# Tuning a nanobody against a DUF2783 protein

The starting design is a nanobody that sits against a helical patch of a DUF2783 domain-containing protein from Pseudomonadota. Every structure and binding effect described here is predicted by computation, not measured.

Target sequence: MHLDTRLRLPDPDAFYEALIDMHRDLPDSESQLVNAKLVLLLANQIGDLDVLREAMALARSGAAVLEGAPGAPALQ

Starting nanobody: QVQLVESGGGLVQPRGSLRLSCAASGFVSGIFLVSWYRQAPGKEREMVSTIWIKGGSTNYSDSVKGRFTISRDNAKNTVYLHMNSLKPEDTAVYYCNAFDLQNDPWGQGTQVTVSS

Predicted complex (target, then binder):
């Protein structure tokens, strides 16, 4: 299966509001934890490692890597 | 189901050290994250530290960074919290929590008291 990048959320504004509310009043360490949990929950719902690897590669695209680290990450 | 049992709490002097243990039993292969939380009397529960069980990556709250170390022994299904340079404000009941997508189990807690 391949990642579908078409907009499939029926109400993107409602989703964004819910995502912001999830982080409301959290310190950074708690926000990192809840993000990790959300990723795991959504990944389990998708249940397709090929799709998930494509999503991770796209999400990492353009990220600034640590100073002195190896070049671009290996994809796939 | 997963069950968690904390141990290792007690009374300790300021600047002392203590190691807490969180032993997991049951269907432990499904655990992704283990977190230590604490709750002092009259305060809200707060996250202390988290570890990704498979990869070992760690995260710490600012209040404990540099003083506490979370670690795992996957052969024993146990997560540790090594607490150093303890302060009276670290006094709390410490709980471990596992994130396994299904039940989000909590331990019963272990008391840590740092004398003032």
């Amino acid at each position: 299966m391949h990642l579908d990048t078409r907009l499939r959320l029926p109400d993107p504004d409602a989703f964004y509001e819910a995502l912001i509310d999830m982080h409301r009043d959290l310190p950074d360490s708690e926000s990192q934890l809840v993000n990790a949990k959300l990723v795991l929950l959504l990944a389990n719902q998708i249940g397709d490692l090929d799709v998930l690897r494509e999503a991770m590669a796209l999400a990492r695209s353009g990220a600034a890597v640590l100073e002195g680290a190896p070049g671009a990450p290996a994809l796939q | 189901q997963v069950q968690l049992v904390e141990s290792g709490g007690g009374l300790v002097q300021p600047r002392g050290s203590l190691r807490l243990s969180c032993a997991a039993s049951g269907f432990v292969s499904g655990i992704f994250l283990v977190s230590w939380y604490r709750q002092a009397p009259g305060k809200e529960r707060e996250m202390v530290s988290t570890i990704w069980i498979k990869g070992g990556s760690t995260n710490y709250s600012d209040s404990v960074k540099g003083r506490f170390t979370i670690s795992r022994d996957n052969a024993k299904n146990t997560v540790y919290l090594h607490m150093n340079s303890l302060k009276p404000e670290d006094t709390a009941v410490y709980y471990c929590n596992a994130f396994d997508l299904q039940n989000d189990p909590w331990g019963q807690g272990t008391q840590v008291t740092v004398s003032s």

Numbering runs sequentially along each chain, not by an antibody scheme. The binder's Phe32 and Leu33 (CDR1) rest on target Leu40. In CDR2, Thr50 meets target Leu33, Trp52 covers Ala36 and Leu40, and Asn59 hydrogen-bonds to the Ser29 backbone. In CDR3, Phe99 and Leu101 share target Leu40 and Leu41, reaching Lys37 and Asn44 respectively. Framework Met47 lies against target Ser29 and Glu30.

All substitutions are in the binder, and each variant is built on, and compared with, the running best.

## 1. What do p.Thr50Phe, p.Trp52Glu and p.Phe99Trp do?

Result: The variant outperforms the start in silico and becomes the running best.

Phe50 adds target Gln32 to its Leu33 contact, Trp99 keeps Lys37, Leu40 and Leu41, and Glu52 only grazes Ala36. Binder Leu33 gains target Leu33 and Lys37. Hydrogen bonds from Met47 and Asn59 disappear, while framework Tyr37 forms one with target Glu30. Aromatic bulk may be better placed at 50 and 99 than at 52.

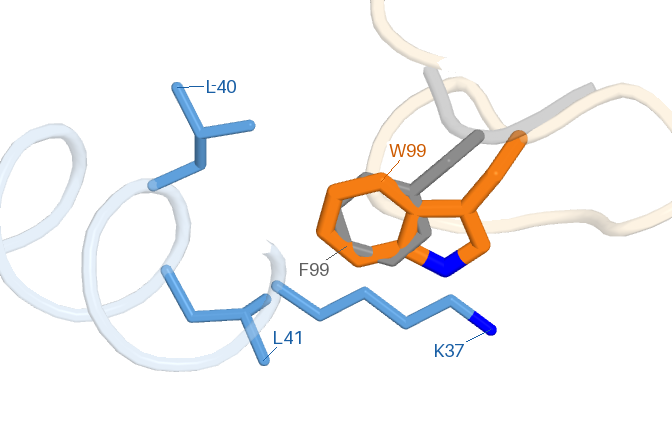
Close-up of p.Phe99Trp, old side chain gray and new orange, with target Lys37, Leu40 and Leu41 in blue. Here and below, any dashes link polar atoms that lie close in one sampled model; the text goes by what most predictions agree on, which may be fewer bonds.

## 2. How about p.Asn59Lys with p.Leu101Val?

Result: The pair is expected to reduce affinity.

Lys59 touches target Gln32, as Asn59 does. The shorter Val101 keeps target Asn44 but loses Leu40 and Leu41, and that lost hydrophobic packing is the likelier cost.

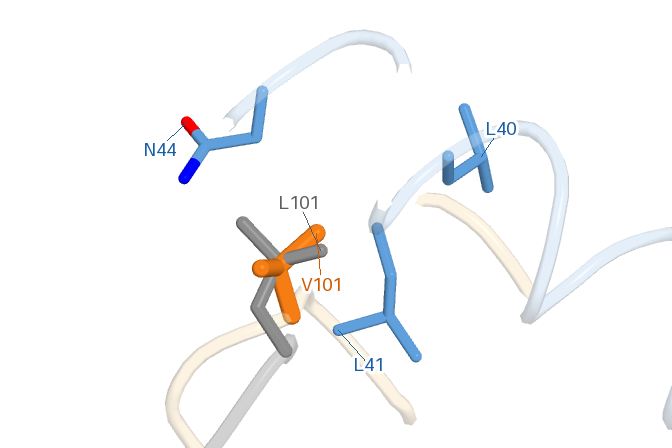
p.Leu101Val beside target Leu40, Leu41 and Asn44.

## 3. What follows from p.Val34Met, p.Phe50Thr, p.Glu52Trp and p.Trp99Phe?

Result: This set underperforms the running best in silico by a wide margin.

It amounts to the starting design plus Met34, a CDR1 residue without lasting target contact. The original hydrogen bonds return, but Tyr37's is lost, along with packing by binder positions 33 and 50. The newer packing appears to be worth more than the old bonds.

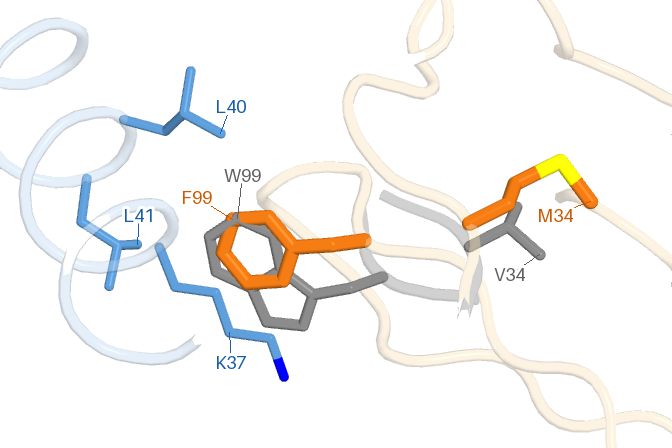
p.Trp99Phe and p.Val34Met, with target Lys37, Leu40 and Leu41.

## 4. How do p.Ser35Phe and p.Asn59Leu fare?

Result: Predicted affinity drops sharply.

No reliable binding position emerges. In the running best, Ser35 in CDR1 just brushes target Leu33 and Asn59 meets Gln32. A phenyl ring may not fit in serine's space, though Leu59 could share the blame.

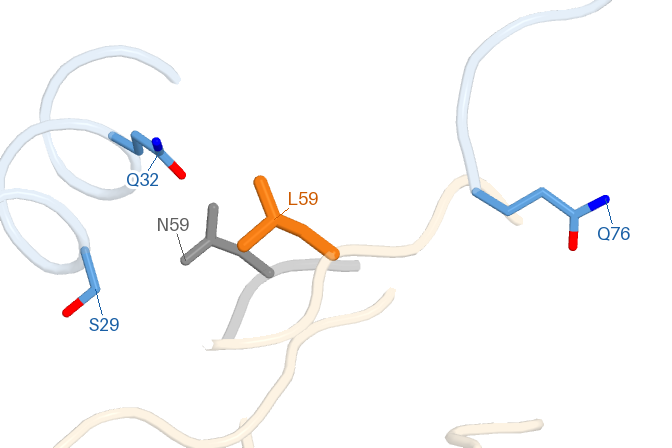
p.Asn59Leu near target Ser29, Gln32 and Gln76.

## 5. What comes of p.Val34Met, p.Ser57Pro and p.Leu101Gln?

Result: In silico, the variant underperforms.

Positions 34 and 57 (CDR2) stay clear of the target. Gln101 trades side-chain packing on target Leu40 and Asn44 for a hydrogen bond to the Leu40 backbone, keeping Leu41. These contacts leave the cause unclear.

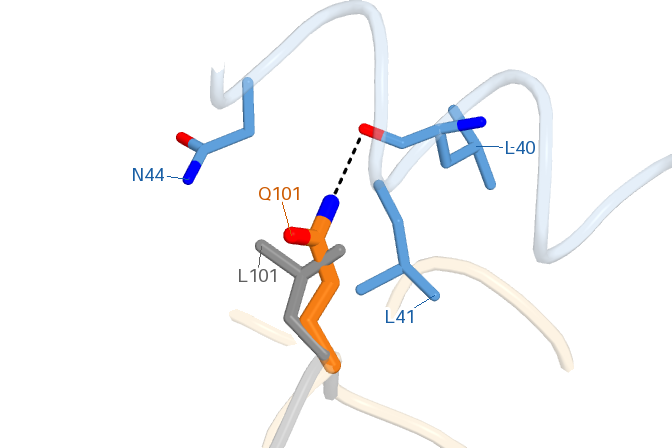
p.Leu101Gln with target Leu40, Leu41 and Asn44.

## 6. What happens with p.Leu33Trp, p.Trp99Gln and p.Leu101Gln?

Result: A large reduction in affinity is expected.

The complex cannot be modelled with confidence. All the replaced residues contact target Leu40, so crowding at binder position 33 and losing the ring at 99 could both disturb the hydrophobic center.

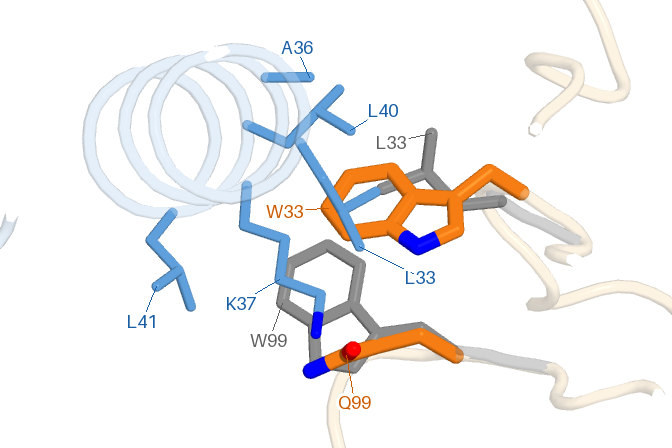
p.Leu33Trp and p.Trp99Gln overlaid on the earlier pose, with target Leu33, Ala36, Lys37, Leu40 and Leu41.

## 7. Where do p.Phe50Ser and p.Leu101Glu lead?

Result: The variant heavily underperforms in silico.

Ser50 loses target Gln32 and hardly reaches Leu33, while Glu101 retains only Leu40. Packing by binder Leu33 and Met47 also thins. Asn59 regains its bond to target Ser29, apparently too little to offset the lost nonpolar contact.

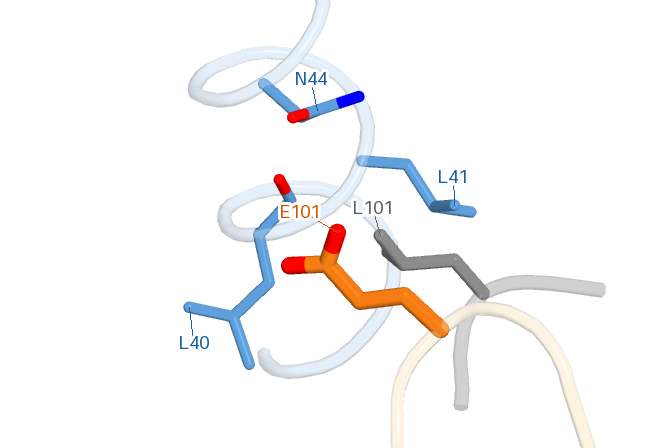
p.Leu101Glu next to target Leu40, Leu41 and Asn44.

## 8. What about p.Leu33Asn, p.Phe50Ile and p.Leu101Thr?

Result: Together they are expected to reduce affinity greatly.

Placement on the target becomes uncertain. Polar residues replace the leucines covering target Leu40, and the ring over target Leu33 goes, plausibly stripping hydrophobic support from every CDR.

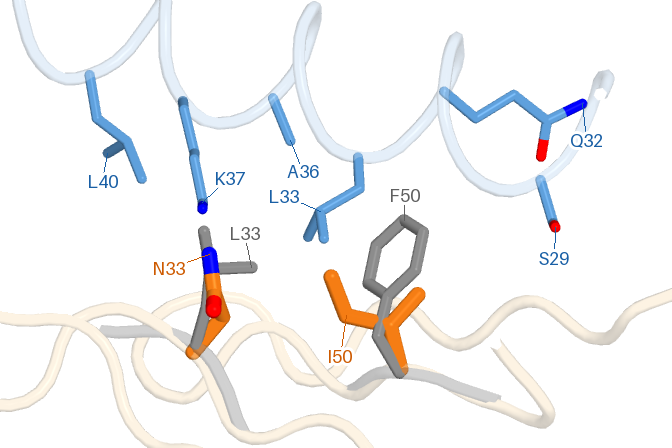
p.Leu33Asn and p.Phe50Ile superimposed on the earlier pose, with target Gln32, Leu33, Lys37 and Leu40.

## 9. How do p.Phe32Gln, p.Leu33Ile, p.Gly55Ser and p.Leu101Gln combine?

Result: They are expected to enhance affinity, and all carry forward.

Binder Gln32 still rests on target Leu40, and Ile33 keeps Leu33, Ala36, Lys37 and Leu40. Ser55 in CDR2 has no stable contact. Gln101 again bonds to the Leu40 backbone and touches Leu41, so it cannot be a liability in every setting. Isoleucine's branching may fit the helix more snugly, but no substitution is tested alone.

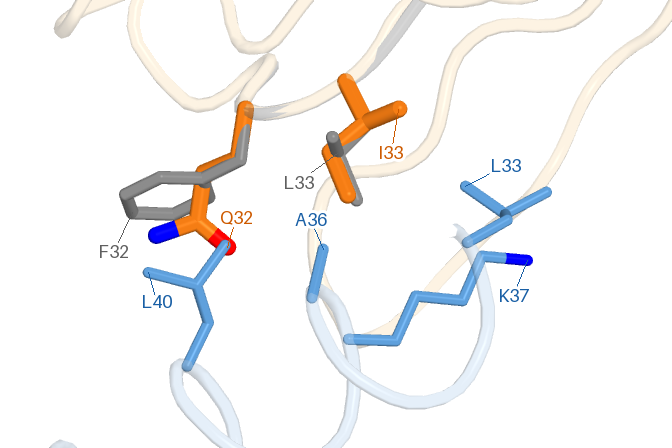
p.Leu33Ile and p.Phe32Gln facing target Leu33, Ala36, Lys37 and Leu40.

## 10. What is the effect of p.Ser57Pro and p.Asn59Val?

Result: The pair outperforms in silico, giving a new running best.

Val59 adds target Ser29 to the Gln32 contact, and binder Asp62 no longer lies close to the like-charged target Asp28. Pro57 stays off the target but might stiffen CDR2. With Pro57 and Gln101 both retained, Met34 becomes the main suspect in variant 5.

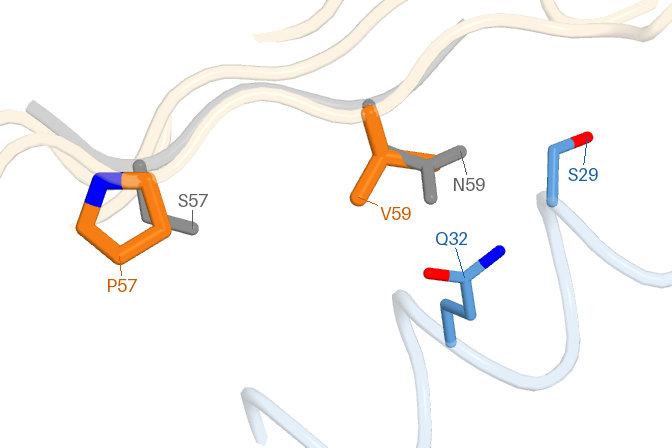
p.Asn59Val and p.Ser57Pro, with target Ser29 and Gln32.

## 11. What do p.Ile33Thr, p.Phe50Val, p.Trp99Pro and p.Gln101Asn bring?

Result: Expected affinity falls steeply.

The prediction gives no trustworthy complex. Each side chain shrinks, and losing both rings probably removes much of the cover over target Leu33, Leu40 and Leu41.

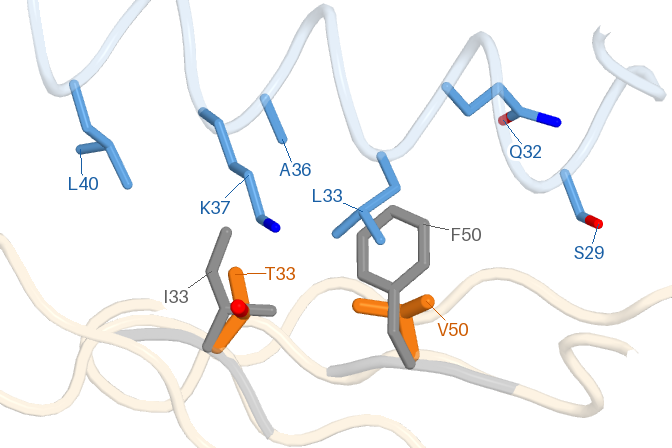
p.Ile33Thr and p.Phe50Val laid onto the earlier pose, with target Gln32, Leu33, Ala36 and Leu40.

## 12. How does the binder respond to p.Glu52Gly and p.Trp99Gln?

Result: It underperforms badly in silico.

Its position on the target is unresolved. Glu52 only skims target Ala36 and Leu40, whereas Trp99 lies on Lys37, Leu40 and Leu41. Losing the indole seems the greater harm, though glycine may also loosen CDR2.

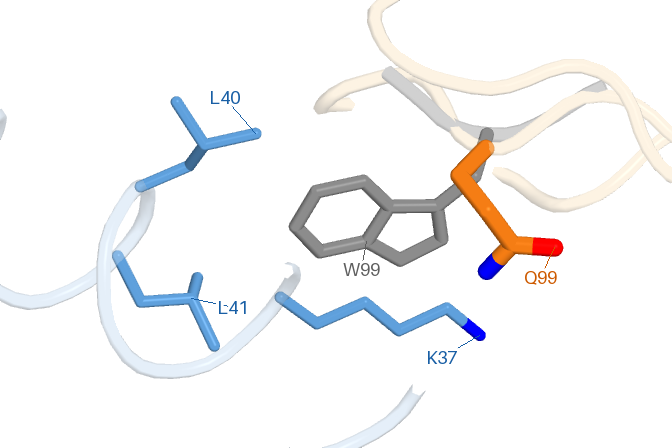
p.Trp99Gln overlaid on the earlier pose, with target Lys37, Leu40 and Leu41.

## 13. What changes with p.Ile33Arg, p.Ser35Pro and p.Phe50Asp?

Result: The set is expected to reduce affinity severely.

No dependable pose is found. Charges replace the hydrophobic residues around target Leu33 and Ala36, where burying them would likely be costly. Pro35 may also distort the binder's backbone.

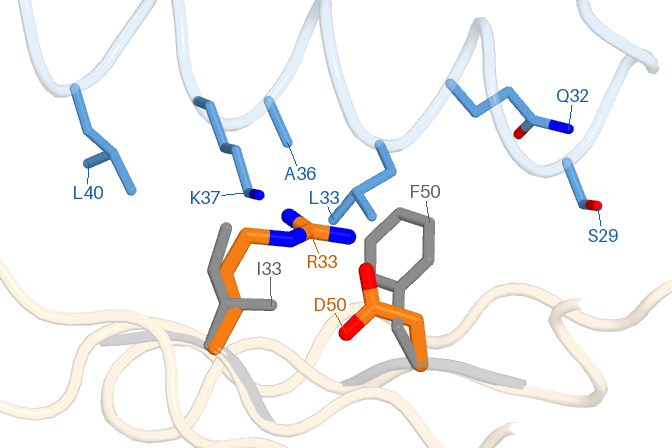
p.Ile33Arg and p.Phe50Asp on the earlier pose, with target Gln32, Leu33, Ala36 and Lys37.

## 14. And p.Ile33Arg with p.Gln101Asn?

Result: This variant falls far behind the running best in silico.

The binder has no convincing placement, even with both rings intact. Arg33 would put positive charge near target Lys37, and the shorter Asn101 may miss the Leu40 backbone.

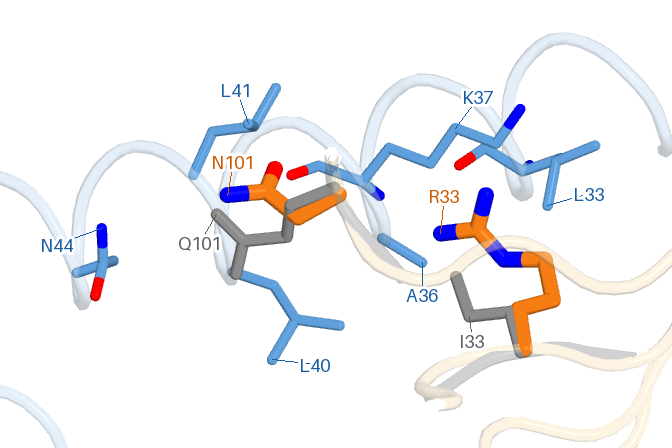
p.Ile33Arg and p.Gln101Asn superimposed on the earlier pose, with target Lys37, Leu40 and Leu41.

## 15. How do p.Gln32Ala, p.Phe50Thr and p.Trp99Phe compare?

Result: Lower affinity is expected.

Ala32 scarcely reaches target Leu40, and Thr50 gives up Gln32 and Ala36 while only brushing Leu33. Gln101 swaps its hydrogen bond for packing on target Leu40. Phe99 keeps tryptophan's partners, which may help explain why the loss is not larger.

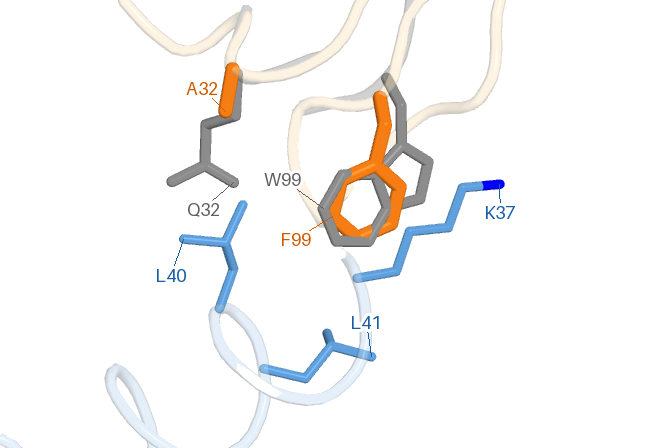
p.Trp99Phe and p.Gln32Ala, with target Lys37, Leu40 and Leu41.

## 16. What do p.Ile33Leu, p.Phe50Ala and p.Gln101Asp yield?

Result: In silico, they underperform by a long way.

Binder Leu33 loses target Ala36 and Leu40. Ala50 keeps only a faint touch on target Leu33, which Met47 leaves altogether. Asp101 retains Leu41 but lacks an amide to donate the backbone hydrogen bond. The interface looks underfilled.

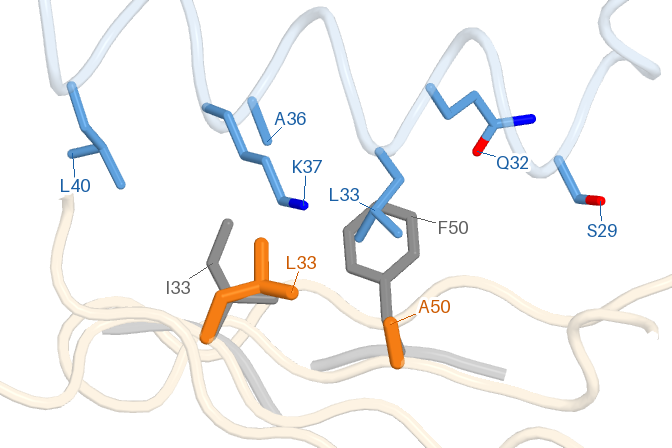
p.Ile33Leu and p.Phe50Ala against target Gln32, Leu33, Ala36 and Leu40.

## 17. What happens under p.Ile33Leu, p.Ser35Val, p.Phe50Ile and p.Val59Leu?

Result: Affinity is expected to be much reduced.

The binder shifts. Val35 and Ile50 both meet target Leu33, but binder Leu33 and Met47 lose it. Position 50 also drops target Gln32 and Ala36, Leu59 drops Ser29, and Met47 drops Glu30. All the new residues are hydrophobic, suggesting that shape matters too.

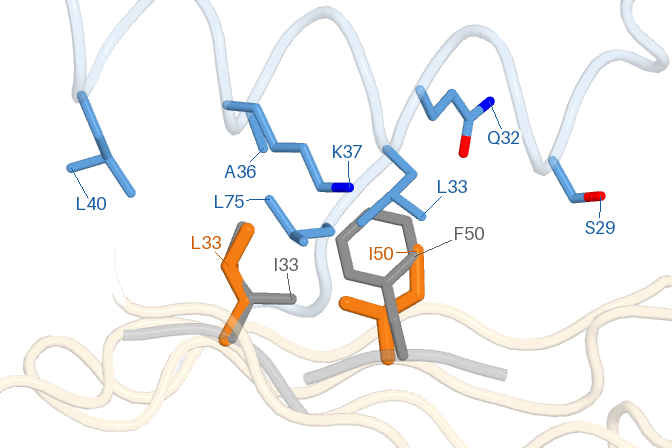
p.Ile33Leu and p.Phe50Ile with target Gln32, Leu33, Ala36 and Leu40.

## 18. Where do p.Ile33Leu, p.Phe50Leu, p.Glu52Pro and p.Gln101Tyr land?

Result: The variant underperforms markedly in silico.

Tyr101 spreads across target Leu40, Leu41 and Asn44 but forfeits the hydrogen bond. Binder Leu33 loses target Leu33 and Lys37, Leu50 keeps only Leu33, and Pro52 loses touch. Extra CDR3 packing seemingly cannot repay these losses.

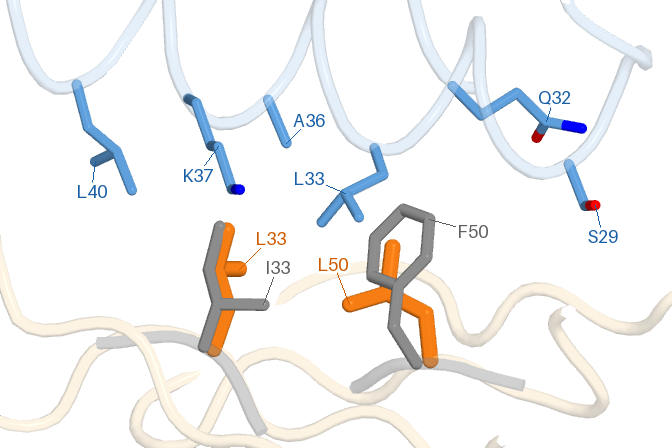
p.Ile33Leu and p.Phe50Leu beside target Gln32, Leu33, Lys37 and Leu40.

## What this target wants

Variant 10 is the best overall. It combines the substitutions of variants 1, 9 and 10, has a confidently modelled interface, and far outperforms the start in silico.

Final nanobody: QVQLVESGGGLVQPRGSLRLSCAASGFVSGIQIVSWYRQAPGKEREMVSFIEIKSGPTVYSDSVKGRFTISRDNAKNTVYLHMNSLKPEDTAVYYCNAWDQQNDPWGQGTQVTVSS

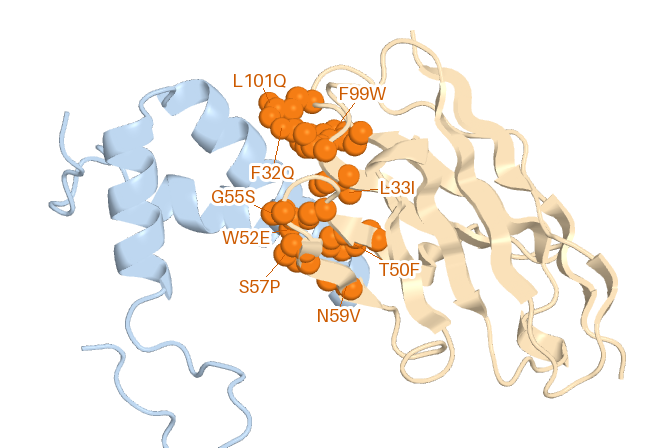
The final complex, target pale blue and binder pale orange, with side chains that differ from the start as orange spheres.

The predictions favor close hydrophobic cover of target Leu33, Ala36, Leu40 and Leu41. Binder positions 33, 50 and 99 appear to carry it, with an aliphatic isoleucine at 33, phenylalanine at 50 and a large aromatic, preferably tryptophan, at 99. Every variant that gives up Phe50 underperforms, though always alongside other substitutions.

Around that center, the favored design has Gln32 on target Leu40, Gln101 bonding to that residue's backbone, and a compact Val59 against Ser29 and Gln32. Framework Tyr37 bonds to target Glu30, while Met47 adds packing nearby.

The predictions argue against charged or small polar residues at binder positions 33, 50 and 99, acidic or short side chains at 101, and replacing the small Ser35. Because the substitutions come in groups, these preferences remain inferences.